The starting design was a nanobody (VHH) that lay against ClpS, the ATP-dependent Clp protease adapter protein from Actinomycetes, using its framework as well as its CDR loops.

Target sequence: MTAAPQTVPVDKPDIDEASEFARPWVTIVHNDPVNLMSYVTWVFQQLFGYSRDKAELLMLDVHQKGRAVVSAGARERMEHDATRLHSYGLWATVDRQ

Starting nanobody: EVQLVESGGGVVQPGGSLRLSCAASGFTFSSATMYWYRQAAGIERELIARISSSGSTRYVDSVKGRFTISRDNSENTMYLQMNSLRAEDTGLYYCAKQPVGPSGVPGPLIWGQGTLVTVSS

All structures and effects here came from computed predictions and comparisons between them, and none was measured. Residues are numbered sequentially along each chain rather than by an antibody scheme.

In CDR2, Arg50 and Arg58 formed salt bridges with target Asp32 and rested against target Trp91, as did framework residues Leu47 and Val60. The framework also met a target helix, with binder Tyr37, Glu44 and Trp111 spread along target His80, Thr83, His86 and Ser87. In CDR1, Thr33 touched target Val34 and Tyr35 covered target Gly89. In CDR3, Gln98 hydrogen-bonded to target Asn35, Pro106 lay on target Tyr39 and Trp42, and Leu109 on target Ser87 and Tyr88. Each candidate was made from the current lead, the best design up to that point, and compared with it.

The first candidate carried G107F in CDR3, and its predicted affinity was higher than that of the starting design. The backbone of Gly107 had hydrogen-bonded to target Tyr39. Phenylalanine gave up that bond and settled against target Trp42, so in this version of the loop, covering an aromatic surface was probably worth more than the polar contact. This candidate became the current lead.

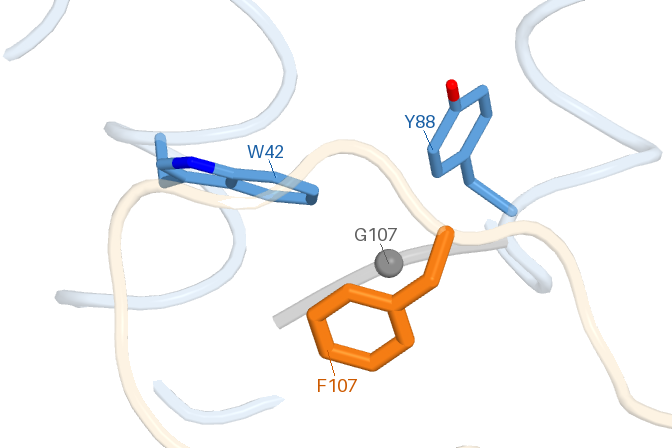
G107F is shown with target Trp42 and Tyr88, with the old side chain in gray, the new one in orange and the target residues in blue. Throughout, dashed lines are the polar contacts of just the one model drawn; the text goes by what most predictions agree on, which may be fewer bonds.

With Q98K, also in CDR3, the modelled interaction got weaker. Gln98 had hydrogen-bonded to target Asn35, whereas the lysine variant could not be placed on the target with confidence. Lysine is longer than glutamine and charged, and it may have fitted poorly with the loop as it then stood. The lead kept Gln98.

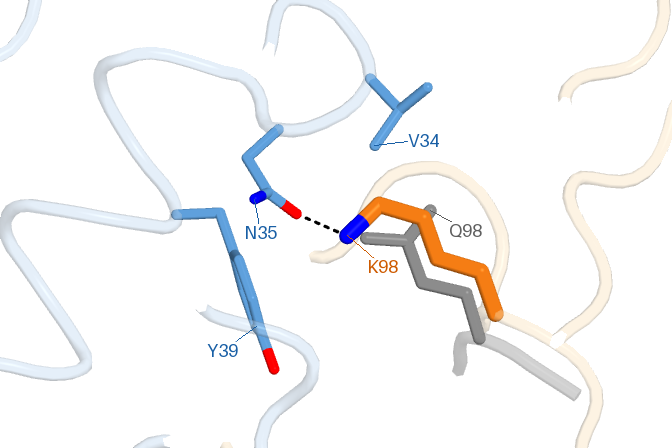
Q98K is shown with target Val34, Asn35 and Tyr39.

P99A, at the next CDR3 position, lowered predicted affinity and was dropped. Pro99 had made no consistent contact with the target, yet the alanine variant had no reliable binding geometry. The contacts did not explain this, although a change in the loop's preferred shape was a possible cause.

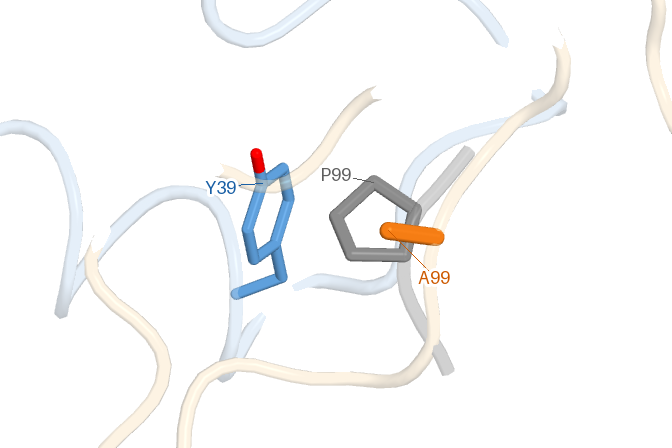
P99A is shown with target Tyr39.

The CDR2 mutation R58H made the modelled interaction much weaker. Arg58 had paired with target Asp32, hydrogen-bonded to the backbone of target Asn31 and lain against target Trp91. With histidine, the nanobody's position became uncertain. A shorter, mostly uncharged side chain presumably could not reach and satisfy the same partners, and the arginine stayed.

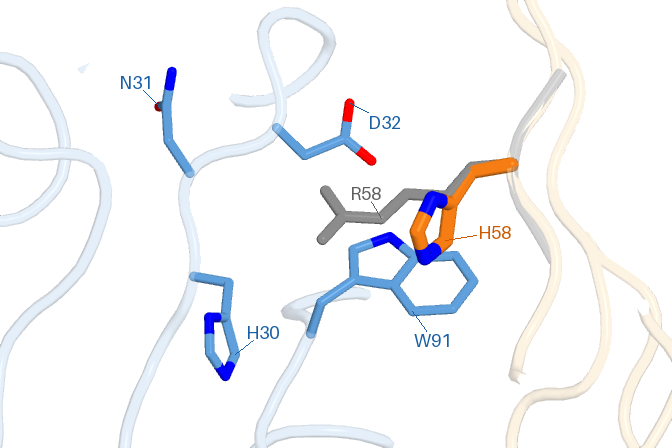
R58H is laid onto the earlier design's pose, beside target His30, Asn31, Asp32 and Trp91.

A candidate combining T33L, R58N, Q98I and L109T had far lower predicted affinity. In the lead, binder Thr33 touched target Val34, Arg58 engaged target Asn31, Asp32 and Trp91, Gln98 bonded to target Asn35, and Leu109 covered target Ser87 and Tyr88. No dependable complex emerged for the variant. Losing the arginine was a plausible contributor, given R58H, but the mutations could not be judged separately, and none was kept.

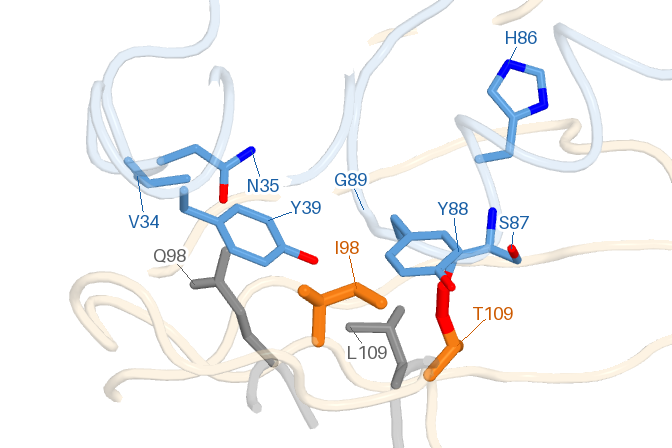
Q98I and L109T are shown with target Val34, Asn35, Tyr39, His86, Ser87, Tyr88 and Gly89.

When Q98K, G101L, P106W and F107G were made together in CDR3, the modelled interaction got stronger. Lys98 kept the hydrogen bond to target Asn35, added one to the backbone of target Val34 and lay along target Tyr39. Pro106 had been touching target Trp42 in the lead, and the larger Trp106 spanned both that residue and target Tyr39. The restored Gly107 only grazed the target, and Leu101, like the glycine before it, found no steady partner. Elsewhere, binder Pro108 gained contact with target Tyr88 and Leu109 with target Gly89, while binder Glu44 lost its bond to target His80.

Tryptophan may have taken over the aromatic role of Phe107, though this candidate alone could not assign credit. Q98K, unfavorable by itself, was now part of a favorable set, which suggested that its effect could depend on its neighbors. The whole set passed into the new lead.

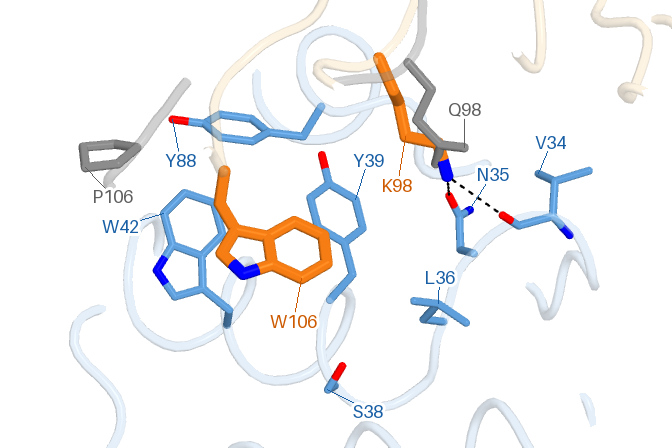
Q98K and P106W are shown with target Val34, Asn35, Leu36, Ser38, Tyr39, Trp42 and Tyr88.

S52R in CDR2 sharply lowered predicted affinity and was discarded. Ser52 had only brushed target Val34, but the arginine variant could not be positioned reliably. With so little direct contact to lose, the likelier explanation was that a large side chain lacked room beside this target loop.

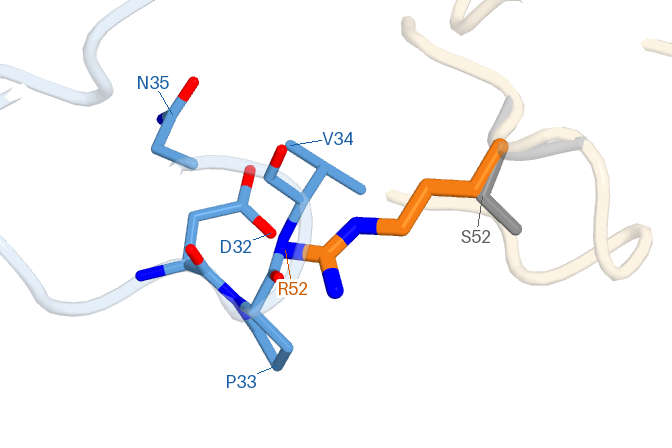
S52R is laid onto the earlier design's pose, beside target Asp32, Pro33, Val34 and Asn35.

The reversion W106P left the modelled interaction far weaker. Trp106 had covered target Tyr39 and Trp42, and with proline back the binding arrangement was in doubt. This isolated one member of the earlier combination and showed that the current lead depended on it, probably because the broad indole ring covered surface that proline could not. Trp106 was retained.

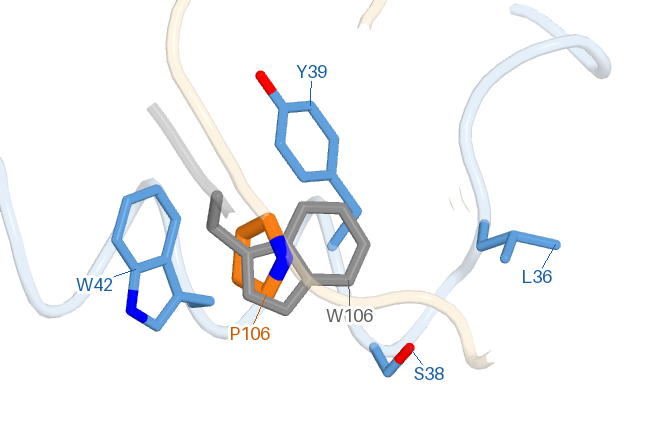
W106P is shown with target Leu36, Ser38, Tyr39 and Trp42.

After Y59V in CDR2, predicted affinity was essentially unchanged. Tyrosine and valine each made only glancing contact with target Trp91, so the aromatic ring appeared to add little at the interface. Binder Glu44 regained its hydrogen bond to target His80 without any clear overall benefit, and the lead kept Tyr59.

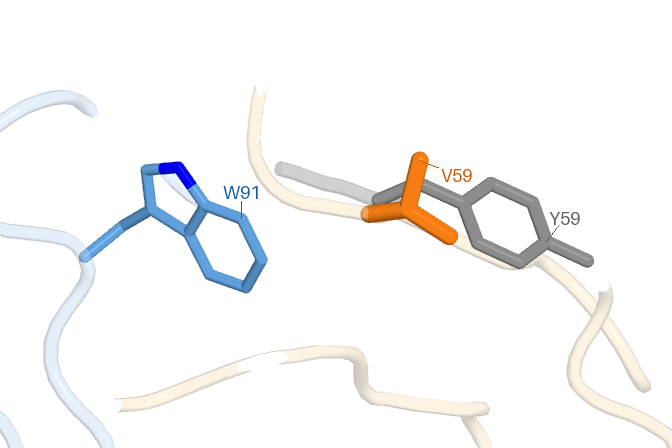
Y59V is shown with target Trp91.

The candidate with R58Y had much lower predicted affinity. Where arginine had engaged target Asn31, Asp32 and Trp91, tyrosine gave no trustworthy placement. Tyrosine can in principle stack on a tryptophan and donate a hydrogen bond, but it offers an aspartate no positive charge. Together with R58H, this suggested that a ring was no substitute for arginine's charge and reach, and the lead was unchanged.

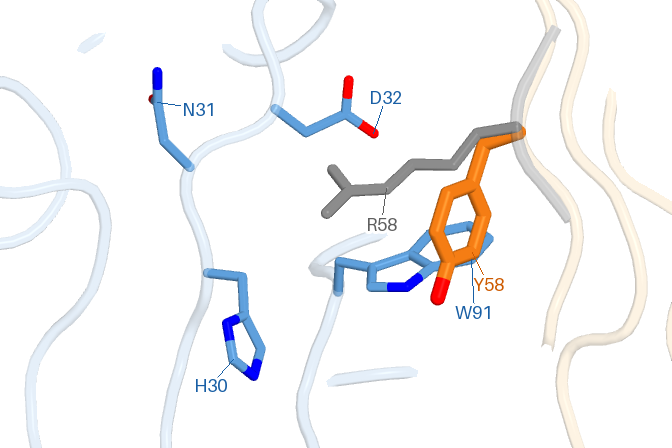
R58Y is laid onto the earlier design's pose, beside target His30, Asn31, Asp32 and Trp91.

P108S in CDR3 weakened the modelled interaction. Serine touched target Tyr88 just as proline had, and binder Trp106 even gained contact with target Leu36, so the contacts alone did not account for the result. Proline's rigid, nonpolar ring may have suited the loop and the nearby aromatic surface better, and it stayed in the lead.

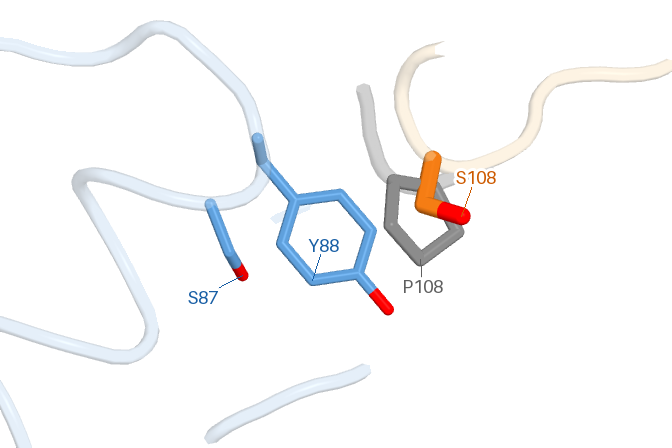
P108S is shown with target Ser87 and Tyr88.

With S52I, predicted affinity fell steeply. The light touch of Ser52 on target Val34 gave way to a complex with no well-defined arrangement. Both a charged and a hydrophobic replacement had now fared badly here, pointing to size, or to a structural role for the serine, more than to charge. Ser52 remained.

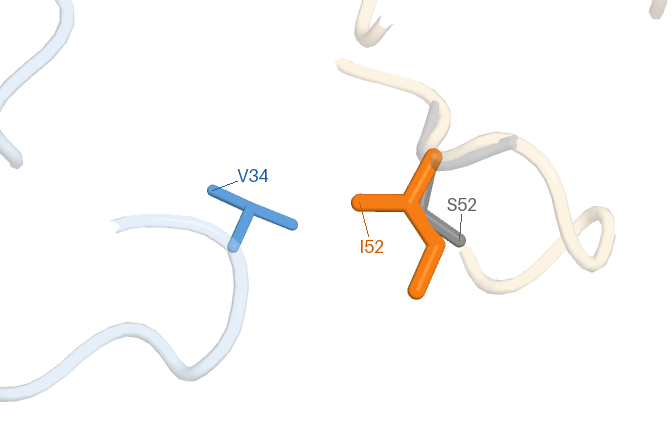
S52I is laid onto the earlier design's pose, beside target Val34.

Together, T33V, R50S, K98Y and L109T made the modelled interaction far weaker. Binder Thr33 and Arg50 had both touched target Val34, and Arg50 had also paired with target Asp32 and rested on target Trp91. Lys98 had engaged target Val34, Asn35 and Tyr39, while Leu109 had made a backbone-to-backbone hydrogen bond with target Ser87 and touched target Gly89. The variant's placement was too uncertain to read new contacts. Removing positive side chains from beside the target loop may have mattered, but no single mutation could be blamed, and the set was dropped.

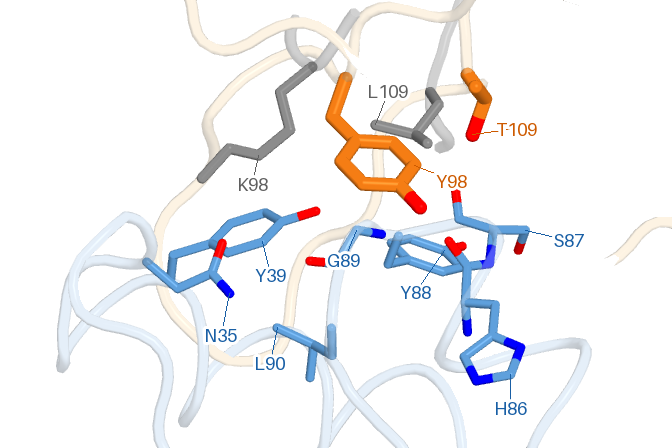
K98Y and L109T are laid onto the earlier design's pose, beside target Asn35, Tyr39, His86, Ser87, Tyr88, Gly89 and Leu90.

P99G raised predicted affinity and gave a new lead. Neither proline nor glycine held a steady contact with the target, and the differences appeared elsewhere. Binder Tyr37 gained a hydrogen bond to the backbone of target Gly89, binder Leu47 came against the same glycine, and Glu44 bonded to target His80 in place of Thr83. Binder Lys98 lost its bond to the target Val34 backbone. Trp106 left target Trp42 and now lay over target Asn35, Leu36 and Tyr39, while binder Pro108 rested on Trp42.

Glycine allows backbone angles that proline and alanine disfavor, which may have let the loop and framework settle differently. That would also fit the result of P99A, although alanine was tried in an earlier version of the loop.

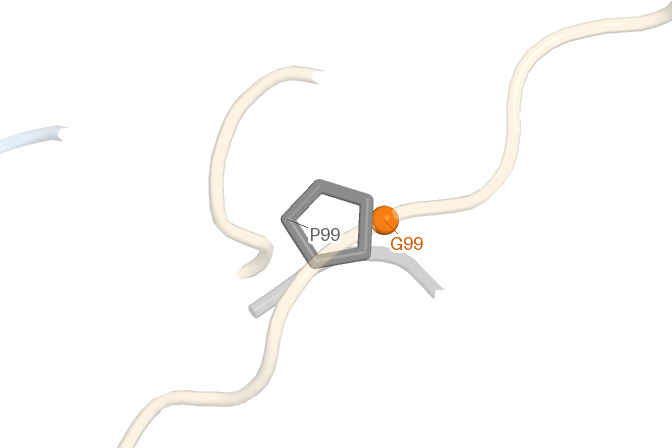
P99G is shown with no target residue close enough to be drawn.

The P108M candidate showed a much weaker modelled interaction and was set aside. Pro108 had lain against target Trp42, whereas methionine kept no stable contact. Binder Trp106 also lost contact with target Asn35, and in CDR2, Arg58 lost its salt bridge to target Asp32. As with P108S, the result suggested that proline helped to shape the loop, a job that a flexible hydrophobic chain could not take over.

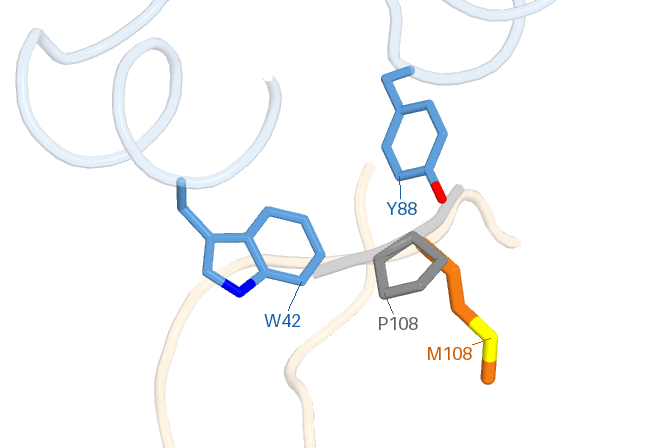
P108M is shown with target Trp42 and Tyr88.

Combining A32S in CDR1 with the CDR3 reversions G99P, L101G and W106P greatly lowered predicted affinity. Binder positions 32 and 99 had no steady target contact before or after, and position 101 lost a faint touch on target Trp42. Pro106 sat on target Tyr39 and Trp42, giving up the tryptophan's contacts with target Asn35 and Leu36, and binder Pro108 came off Trp42. The outcome agreed with the single mutations at 99 and 106, though each change's share was unknown. The lead stood.

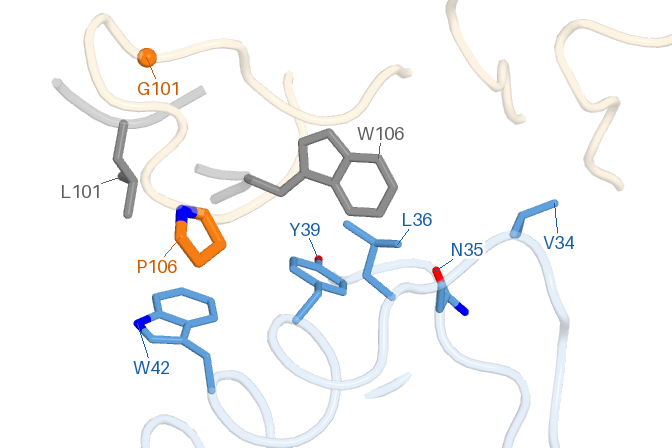
W106P and L101G are shown with target Val34, Asn35, Leu36, Tyr39 and Trp42.

With V100T in CDR3, the modelled interaction got stronger, and the mutation was kept. Neither valine nor threonine contacted the target consistently, but neighboring Leu101 now rested properly on target Trp42. Threonine resembles valine in shape, with a hydroxyl replacing a methyl group, and it may have favored a loop arrangement that brought the leucine closer.

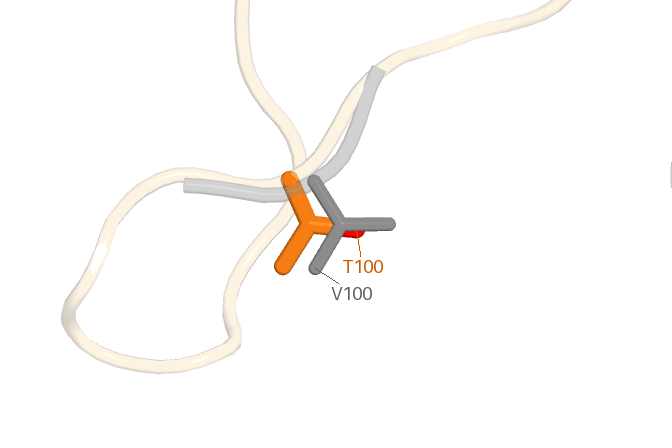
V100T is shown with no target residue near enough to be drawn.

A candidate carrying Y35F, R58T, L101M and G107E had far lower predicted affinity and was not adopted. In the lead, binder Tyr35 covered target Gly89, Arg58 engaged target Asn31, Asp32 and Trp91, Leu101 lay on target Trp42, and Gly107 skimmed target Tyr39 and Trp42. The variant yielded no convincing orientation on the target. Replacing Arg58 was again a likely contributor, but the other mutations were not tested alone.

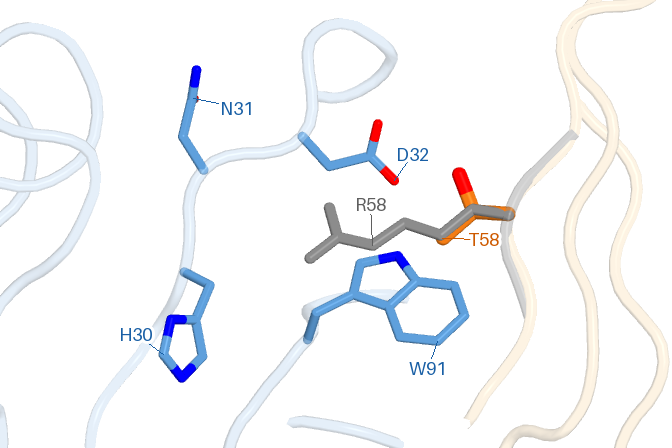
R58T is laid onto the earlier design's pose, beside target His30, Asn31, Asp32 and Trp91.

The best design overall was the lead that came from V100T. It differed from the start by Q98K, P99G, V100T, G101L and P106W, all in CDR3. Its interface was modelled with confidence, and its predicted affinity was far higher than that of the starting design.

Final nanobody: EVQLVESGGGVVQPGGSLRLSCAASGFTFSSATMYWYRQAAGIERELIARISSSGSTRYVDSVKGRFTISRDNSENTMYLQMNSLRAEDTGLYYCAKKGTLPSGVWGPLIWGQGTLVTVSS

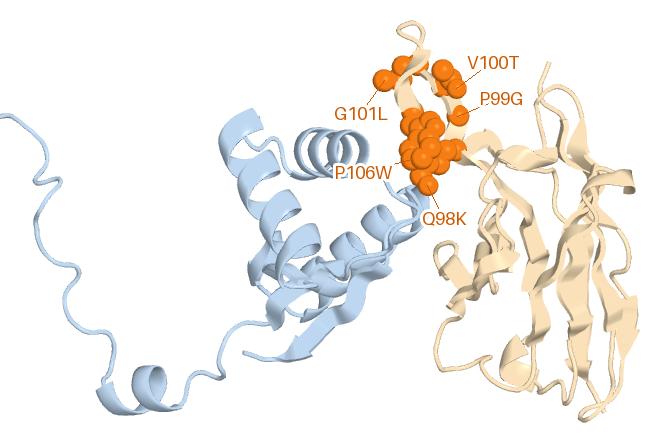
The whole final complex is shown with the target in pale blue, the binder in pale orange and the side chains that differ from the start as orange spheres.

Against this target, the predictions favored long, positively charged side chains facing Asp32 and Trp91 of ClpS. Binder Arg58 was the clearest case, since every candidate that replaced it had far lower predicted affinity. Arg50 shared those partners but was changed only in a combination. The rest of this face was carried by binder Thr33 on target Val34, Tyr35 and Tyr37 around target His86 to Gly89, Glu44 at target His80, and nonpolar Leu47 and Val60 on target Trp91, though none of these was tested singly.

In CDR3, the predictions favored aromatic and nonpolar cover for the target surface around Tyr39 and Trp42, supplied by a large ring at binder position 106, leucine at 101 and proline at 108. Lys98 offered target Asn35 a hydrogen bond, but was favored only along with other loop changes. Flexible Gly99 and polar Thr100 helped without steady contacts of their own, probably through loop shape. The changes to avoid were replacing binder Arg58 or Pro108, returning Trp106 to proline, and putting a bulky side chain in place of Ser52.